Substitutions in a minibinder against an Arcobacter phosphohistidine phosphatase

The target was a phosphohistidine phosphatase from Arcobacter sp., or possibly one domain of it.

Target sequence: MKKLYLLRHAKSSWEDSSLKDIDRPLNNRGKNQVKYMKEFVLKNNIKPDLILCSTSNRTKLTVNGIFDKKNCVFIDSLYHASSTEIMGIIKKVEKQIDSLMIIGHNPGLNEFAYGLINFENNIQTASLIEIDILIDDWKDFHKNDSKFVSYTNPPKKK

Starting binder, 67 residues: QDSLDKLPPEEQVIGRDQLRKLKRAREAGLSGVHAEGLTPSEYFYLMDMLDEKYDQEEIDEMVENVQ

Co-folded model of the target and the binder:
Amino acid sequence: MKKLYLLRHAKSSWEDSSLKDIDRPLNNRGKNQVKYMKEFVLKNNIKPDLILCSTSNRTKLTVNGIFDKKNCVFIDSLYHASSTEIMGIIKKVEKQIDSLMIIGHNPGLNEFAYGLINFENNIQTASLIEIDILIDDWKDFHKNDSKFVSYTNPPKKK
Amino acid sequence: QDSLDKLPPEEQVIGRDQLRKLKRAREAGLSGVHAEGLTPSEYFYLMDMLDEKYDQEEIDEMVENVQ
């Protein structure tokens, strides 16, 4: 009844050591990953009703590069959020939202996916997990109704 | 992980022991989350540290070549 997308930010740059972590931009590989994922979401008609995105520069650059038209809210507590914090944010989403995307950081995003659907691999940068959730309301979100659908990783070129 | 800025500088340097644990898991046909001597949380933390700096091909080479 509900769909959850998990997206890790694209690869970030370490070139400027004077930047705070929250301000680090994407590197060239990250920009290419964004281009790939933009095409992927268009081809597969992936249009989340709501995107909740961390406030870091790398997550902002990721979401803005992939989606031209979006309902996106930037949330400070998603910046390096733990699995428990991610769960709490999802449970507050309004009932009329049928498809939700979370854009965040590892290891919290990985731990959340591992606990939810036993996702045993590293979530690589700019990779998308699609999950079907058999609930009517996000307030009732829990592990027992979550089903892994797919994992999409941008190809490693350049 | 509310205290990332408190991590020692050497956590950005991947220890040979951690890479050996990943190598042994791969040789056994197991995901790294099941690597002997690493908890799932330790595995995810290690992979985040590696993936922030290195491409997957570089990580695979580091794991394969560790003594």

The target site included a basic patch (R8, K11, R24 and R29) beside W14, a helical surface bearing P107, N110, E111 and Y114, and loop residues including N106, E120, N122, Q124 and K156. All structures and outcomes were computed from models of the interface, and none was measured. Substitutions were made in the binder, and each mutant was built on and compared with the current lead, initially the starting binder.

1. The substitutions were S to N at position 31, Y to S at 43 and F to Y at 44. Loop residue S31 had hydrogen-bonded to the backbone of target E120. In helix 2, Y43 had grazed target E120 and N122, and F44 had rested against target N110, E111 and Y114. The prediction was far weaker binding, and the complex could not be modelled reliably. A hydroxyl may fit poorly where F44 packed, but its effect was not isolated.

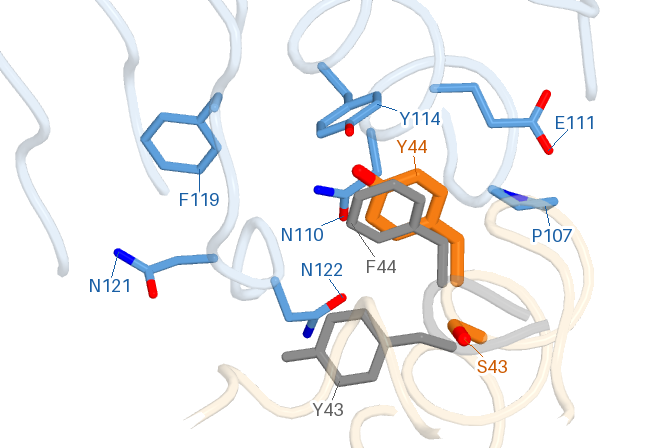
F44Y and Y43S near target N110, E111, Y114 and N122, with old side chains gray, new ones orange and target residues blue. The close-ups each come from a single predicted structure, whose polar contacts are dashed; only those that persist from model to model count as bonds in the text.

2. This mutant combined Y to S at position 43, E to D at 52 and D to Q at 55. Y43 had made only marginal contact. E52, in helix 2, had formed salt bridges with target R8 and R24 and a backbone hydrogen bond to target W14, while loop residue D55 had paired with target R29. Once these changes were made, the binder was predicted to bind far more loosely. No dependable pose emerged, although shortening one acid and neutralizing another may have spoiled the fit to the basic patch.

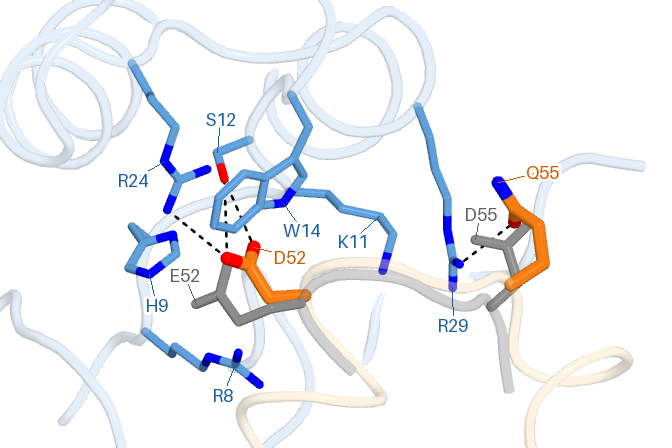
E52D and D55Q near target R8, W14, R24 and R29.

3. The changes were P to E at position 40, E to H at 52 and Y to R at 54. P40, in helix 2, had packed against target Y114, E52 had engaged target R8 and R24, and the loop backbone at Y54 had hydrogen-bonded to target K11. Predicted binding came out far weaker than for the current lead. The binder's placement was uncertain, but trading an acid away and adding an arginine plausibly disfavored this positive surface.

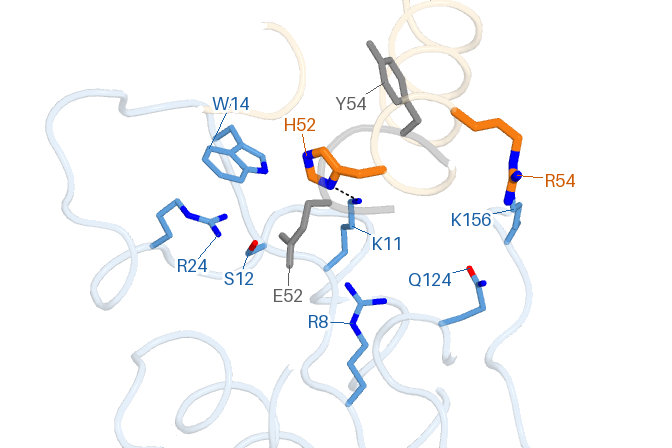
E52H and Y54R near target R8, K11, W14 and R24.

4. E to D at position 57 shortened a helix 3 acid that had only brushed target K156. With it in place, predicted binding stayed level, and the lead was unchanged. D57 formed a salt bridge with that lysine, but such pairs may gain little when competing with water at an interface edge.

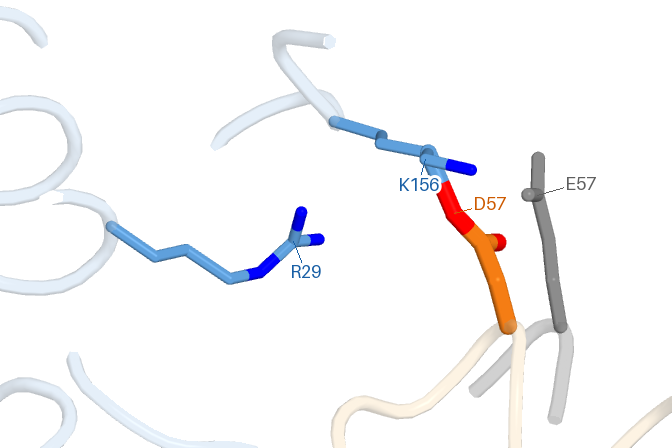
E57D beside target R29 and K156.

5. This mutant carried L to Y at position 4, D to Q at 51 and E to L at 52. Loop residue L4 had made no lasting target contact. D51, in helix 2, had formed salt bridges with target R8 and K11 and hydrogen bonds to target K11 and N122, alongside E52. The resulting binder was predicted to grip far less firmly, and its pose was unresolved. Removing neighboring acids from the basic patch was a likely cause.

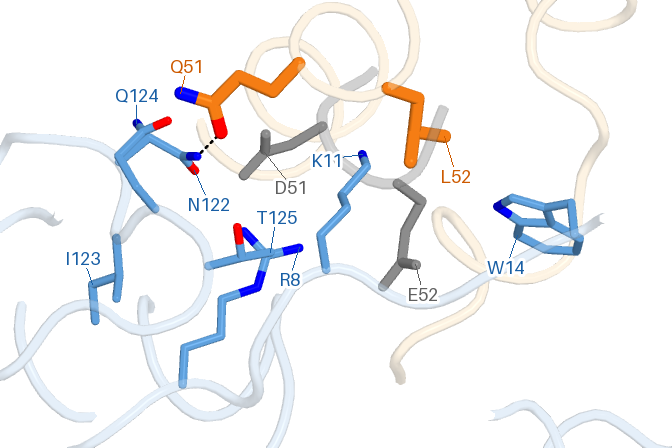
D51Q and E52L near target R8, K11, W14 and N122.

6. Q to F at position 56 replaced a helix 3 residue that had lain against target K156. The prediction was essentially no difference, so the lead stood. F56 packed on the same lysine, apparently gaining nothing from its aromatic ring.

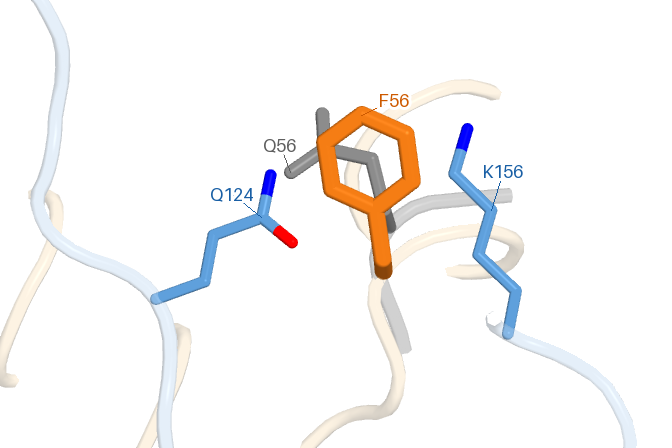
Q56F beside target Q124 and K156.

7. The substitutions were L to M at position 4, E to K at 52 and D to S at 55. L4 had lacked a steady partner, whereas E52 had paired with target R8 and R24, and D55 with target R29. Once they were introduced, modelled binding was far looser. M4 remained unengaged, K52 only packed on target W14, S55 scarcely reached target R29, and binder D51 lost its salt bridge to target K11. Replacing acids with a base and a small neutral residue probably undermined charge complementarity.

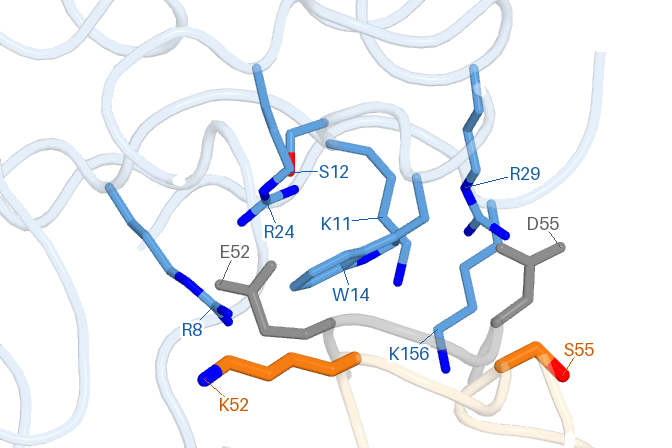
E52K and D55S near target R8, W14, R24 and R29.

8. This mutant combined P to V at position 8, S to P at 31 and D to N at 48. The binder's P8, in a loop, had no regular target contact, and S31 had bonded to the target E120 backbone. D48, in helix 2, had formed a salt bridge with target R8 and packed on target N106 and P107. Predicted binding came out stronger, and this mutant became the current lead. N48 kept the packing and hydrogen-bonded to target R8, V8 stayed clear of the target, P31 only grazed target E120, and binder D51 lost its salt bridge to target K11. A neutral amide may be cheaper to bury than a carboxylate, but no substitution could be credited individually.

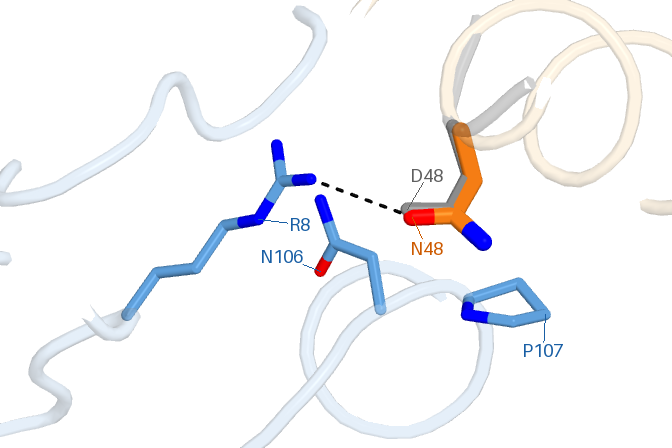
D48N beside target R8, N106 and P107.

9. The changes were F to D at position 44, K to Y at 53 and E to Y at 57. F44 had packed on target N110, E111 and Y114, K53 in helix 2 had skimmed target W14, and E57 had rested on target K156. With these in place, predicted binding fell sharply, and no trustworthy pose was found. Aspartate would sacrifice aromatic packing and bring negative charge near target E111, making it a plausible, though unisolated, cause.

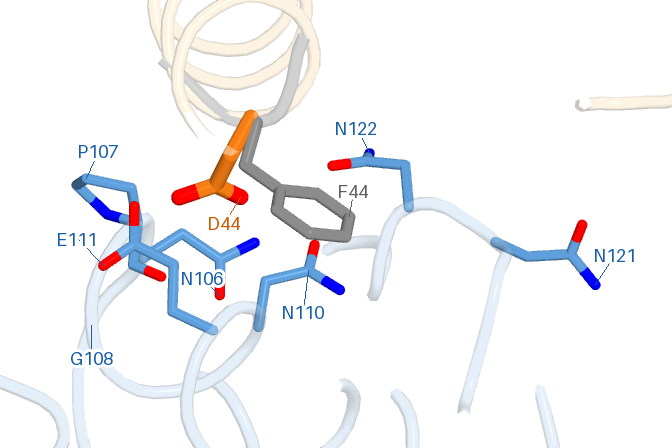
F44D, laid onto the earlier design's pose, near target P107, N110 and E111.

10. This mutant carried V to F at position 33, N to G at 48 and K to M at 53. Loop residue V33 had packed on target Y114 and E120, N48 had contacted target R8, N106 and P107, and K53 had lightly touched target W14. It was predicted to grip less firmly than the current lead. F33 kept the same partners and M53 packed on target W14, but G48 retained only a backbone hydrogen bond to target R8. Elsewhere, binder Y45 met target P107, binder H34 stopped packing on target E120, and binder D51 exchanged target N122 for K11 and the T125 backbone. Glycine's lost packing and poor helix propensity may have outweighed the gains.

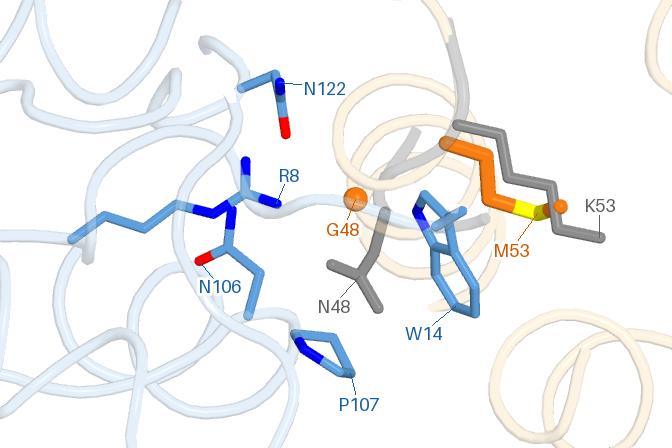
N48G and K53M near target R8, W14, N106 and P107.

11. Q to F at position 18 altered a helix 1 residue with no persistent target contact. The prediction was stronger binding, and the mutant became the current lead, retaining V8, P31 and N48. F18 also stayed off the target, yet binder N48 gained a hydrogen bond to the target N106 backbone, and binder D51 recovered its salt bridge with target K11. The effect was presumably indirect, perhaps through packing within the binder.

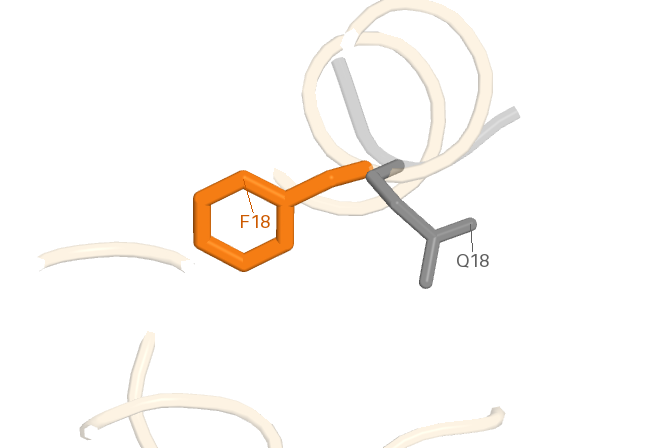
Q18F, with no target residue close enough to draw.

12. M to W at position 62 enlarged a helix 3 residue that had not steadily touched the target. Once it was introduced, the binder was predicted to bind about as before, and the lead was kept. W62 likewise found no partner. Binder H34 gained packing on target Y114 while binder D51 lost its salt bridge to target K11, with no evident net effect.

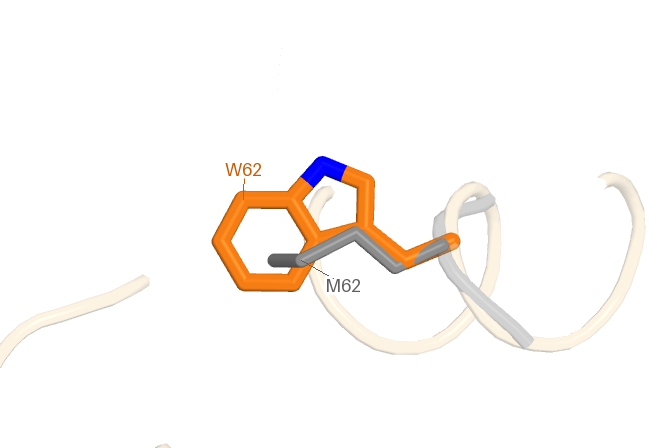
M62W, with no target residue near enough to show.

13. Q to L at position 56 replaced a glutamine that, in the current lead, had packed on target Q124. Predicted binding came out weaker. L56 packed on target K156 instead. Because phenylalanine had been tolerated with that same contact in an earlier lead, neither the contacts nor hydrophobicity alone explained the decline.

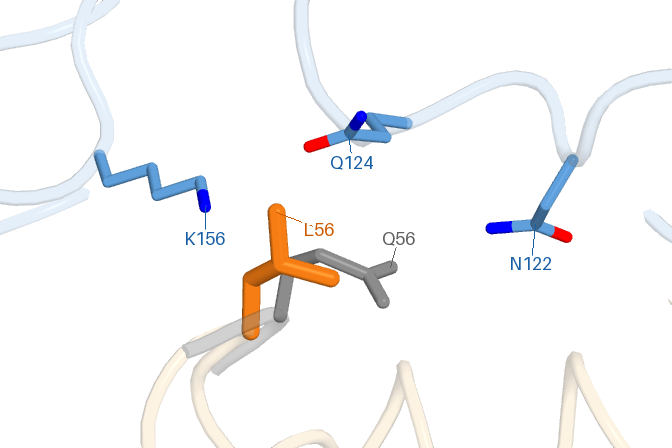
Q56L near target N122, Q124 and K156.

14. The substitutions were P to Y at position 40, S to E at 41 and E to Q at 52, all in helix 2. P40 had packed on target Y114, S41 had hydrogen-bonded to target E111, and E52 had paired with target R8 and R24. With these in place, predicted binding stayed level, and the lead was unchanged. Y40 still met target Y114, E41 hardly touched target E111, and Q52 gave up the salt bridges but packed on target W14 and kept the backbone bond to it. Binder Q56 gained a hydrogen bond to target N122, and binder E57 lost a salt bridge with target R29. Charge at position 52 therefore seemed dispensable here, perhaps because glutamine preserved glutamate's shape and polarity, or because the other changes compensated.

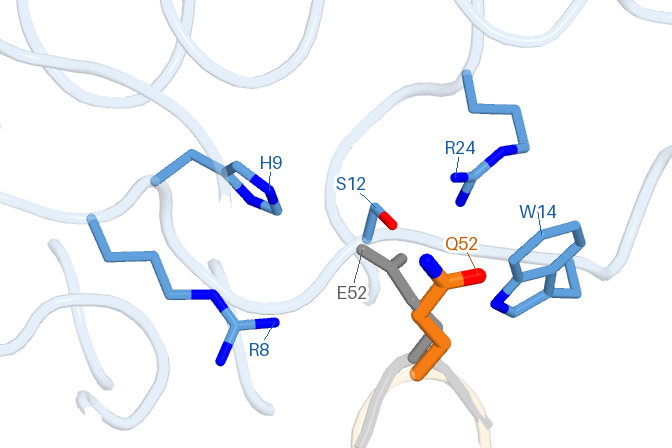
E52Q near target R8, W14 and R24.

15. D to R at position 55 reversed the charge of a residue that had formed salt bridges with target K11 and R29. It yielded a binder predicted to grip less firmly than the current lead. R55 still packed on target R29 but brought like charges together, and binder E52 lost its salt bridge to target R8. Repulsion and lost ion pairing were the likely reasons.

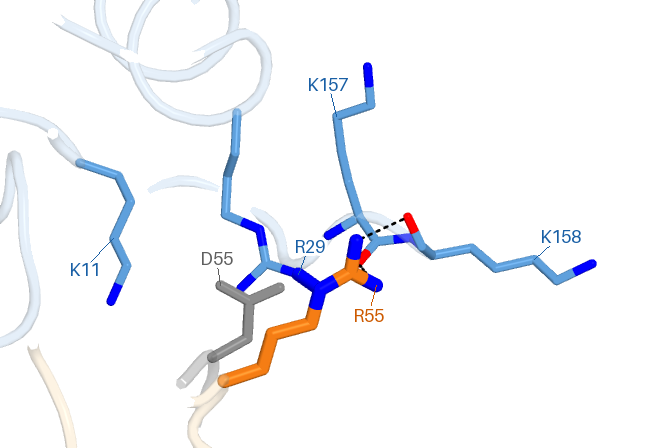
D55R beside target K11 and R29.

16. This mutant combined V to I at position 33, H to V at 34 and E to R at 52. V33 had packed on target Y114 and E120, loop residue H34 had hydrogen-bonded to and packed on target E120, and E52 had paired with target R8 and R24. The prediction was far weaker binding. I33 kept its partners, V34 lost steady contact, and R52 engaged only target W14. Binder D51 also lost its salt bridge to target K11. A positive residue facing target arginines probably contributed, as in mutant 7, alongside the loss of the histidine.

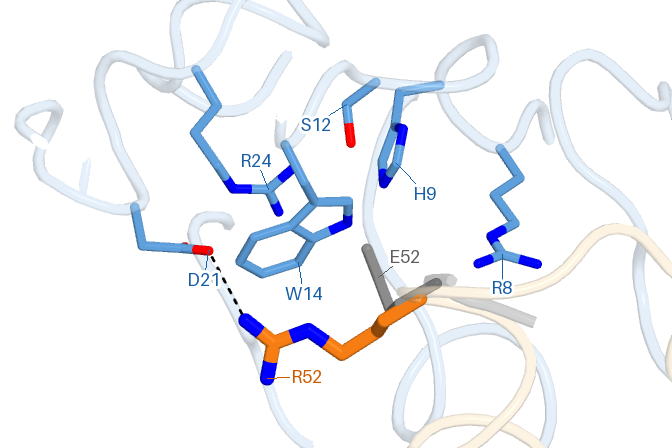
E52R near target R8, W14 and R24.

The best design was mutant 11, which carried P to V at position 8, Q to F at 18, S to P at 31 and D to N at 48. It was predicted to bind far more strongly than the starting binder, with a confidently modelled interface.

Final sequence: QDSLDKLVPEEQVIGRDFLRKLKRAREAGLPGVHAEGLTPSEYFYLMNMLDEKYDQEEIDEMVENVQ

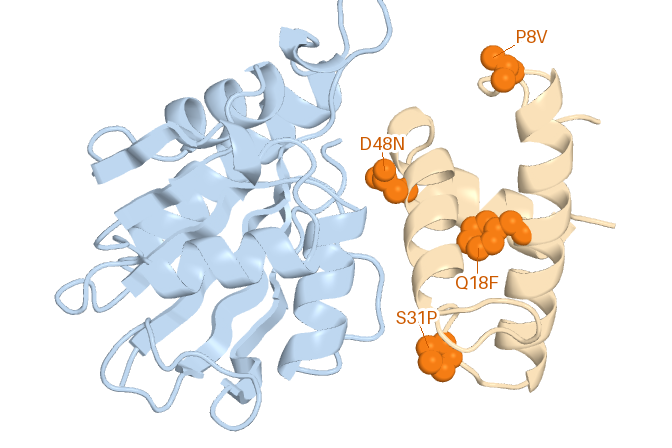
The final complex, with the target pale blue, the binder pale orange and side chains differing from the start as orange spheres.

Overall, the predictions favored acids at binder positions 51, 52 and 55, facing target R8, K11, R24 and R29, although glutamine was tolerated at 52 in one combination. They favored phenylalanine at 44 against target N110, E111 and Y114, asparagine at 48 beside target R8, N106 and P107, and a hydrophobic residue at 33 with histidine at 34 near target Y114 and E120. Most of these preferences were inferred from combined substitutions. Phenylalanine at 18 helped on its own without touching the target, whereas the single changes at 56 and 57 brought no gain. The predictions argued against positive charge at 52 or 55 and leucine at 56 and, less directly, against aspartate or tyrosine at 44, glycine at 48 and removing several acids from the basic patch at once.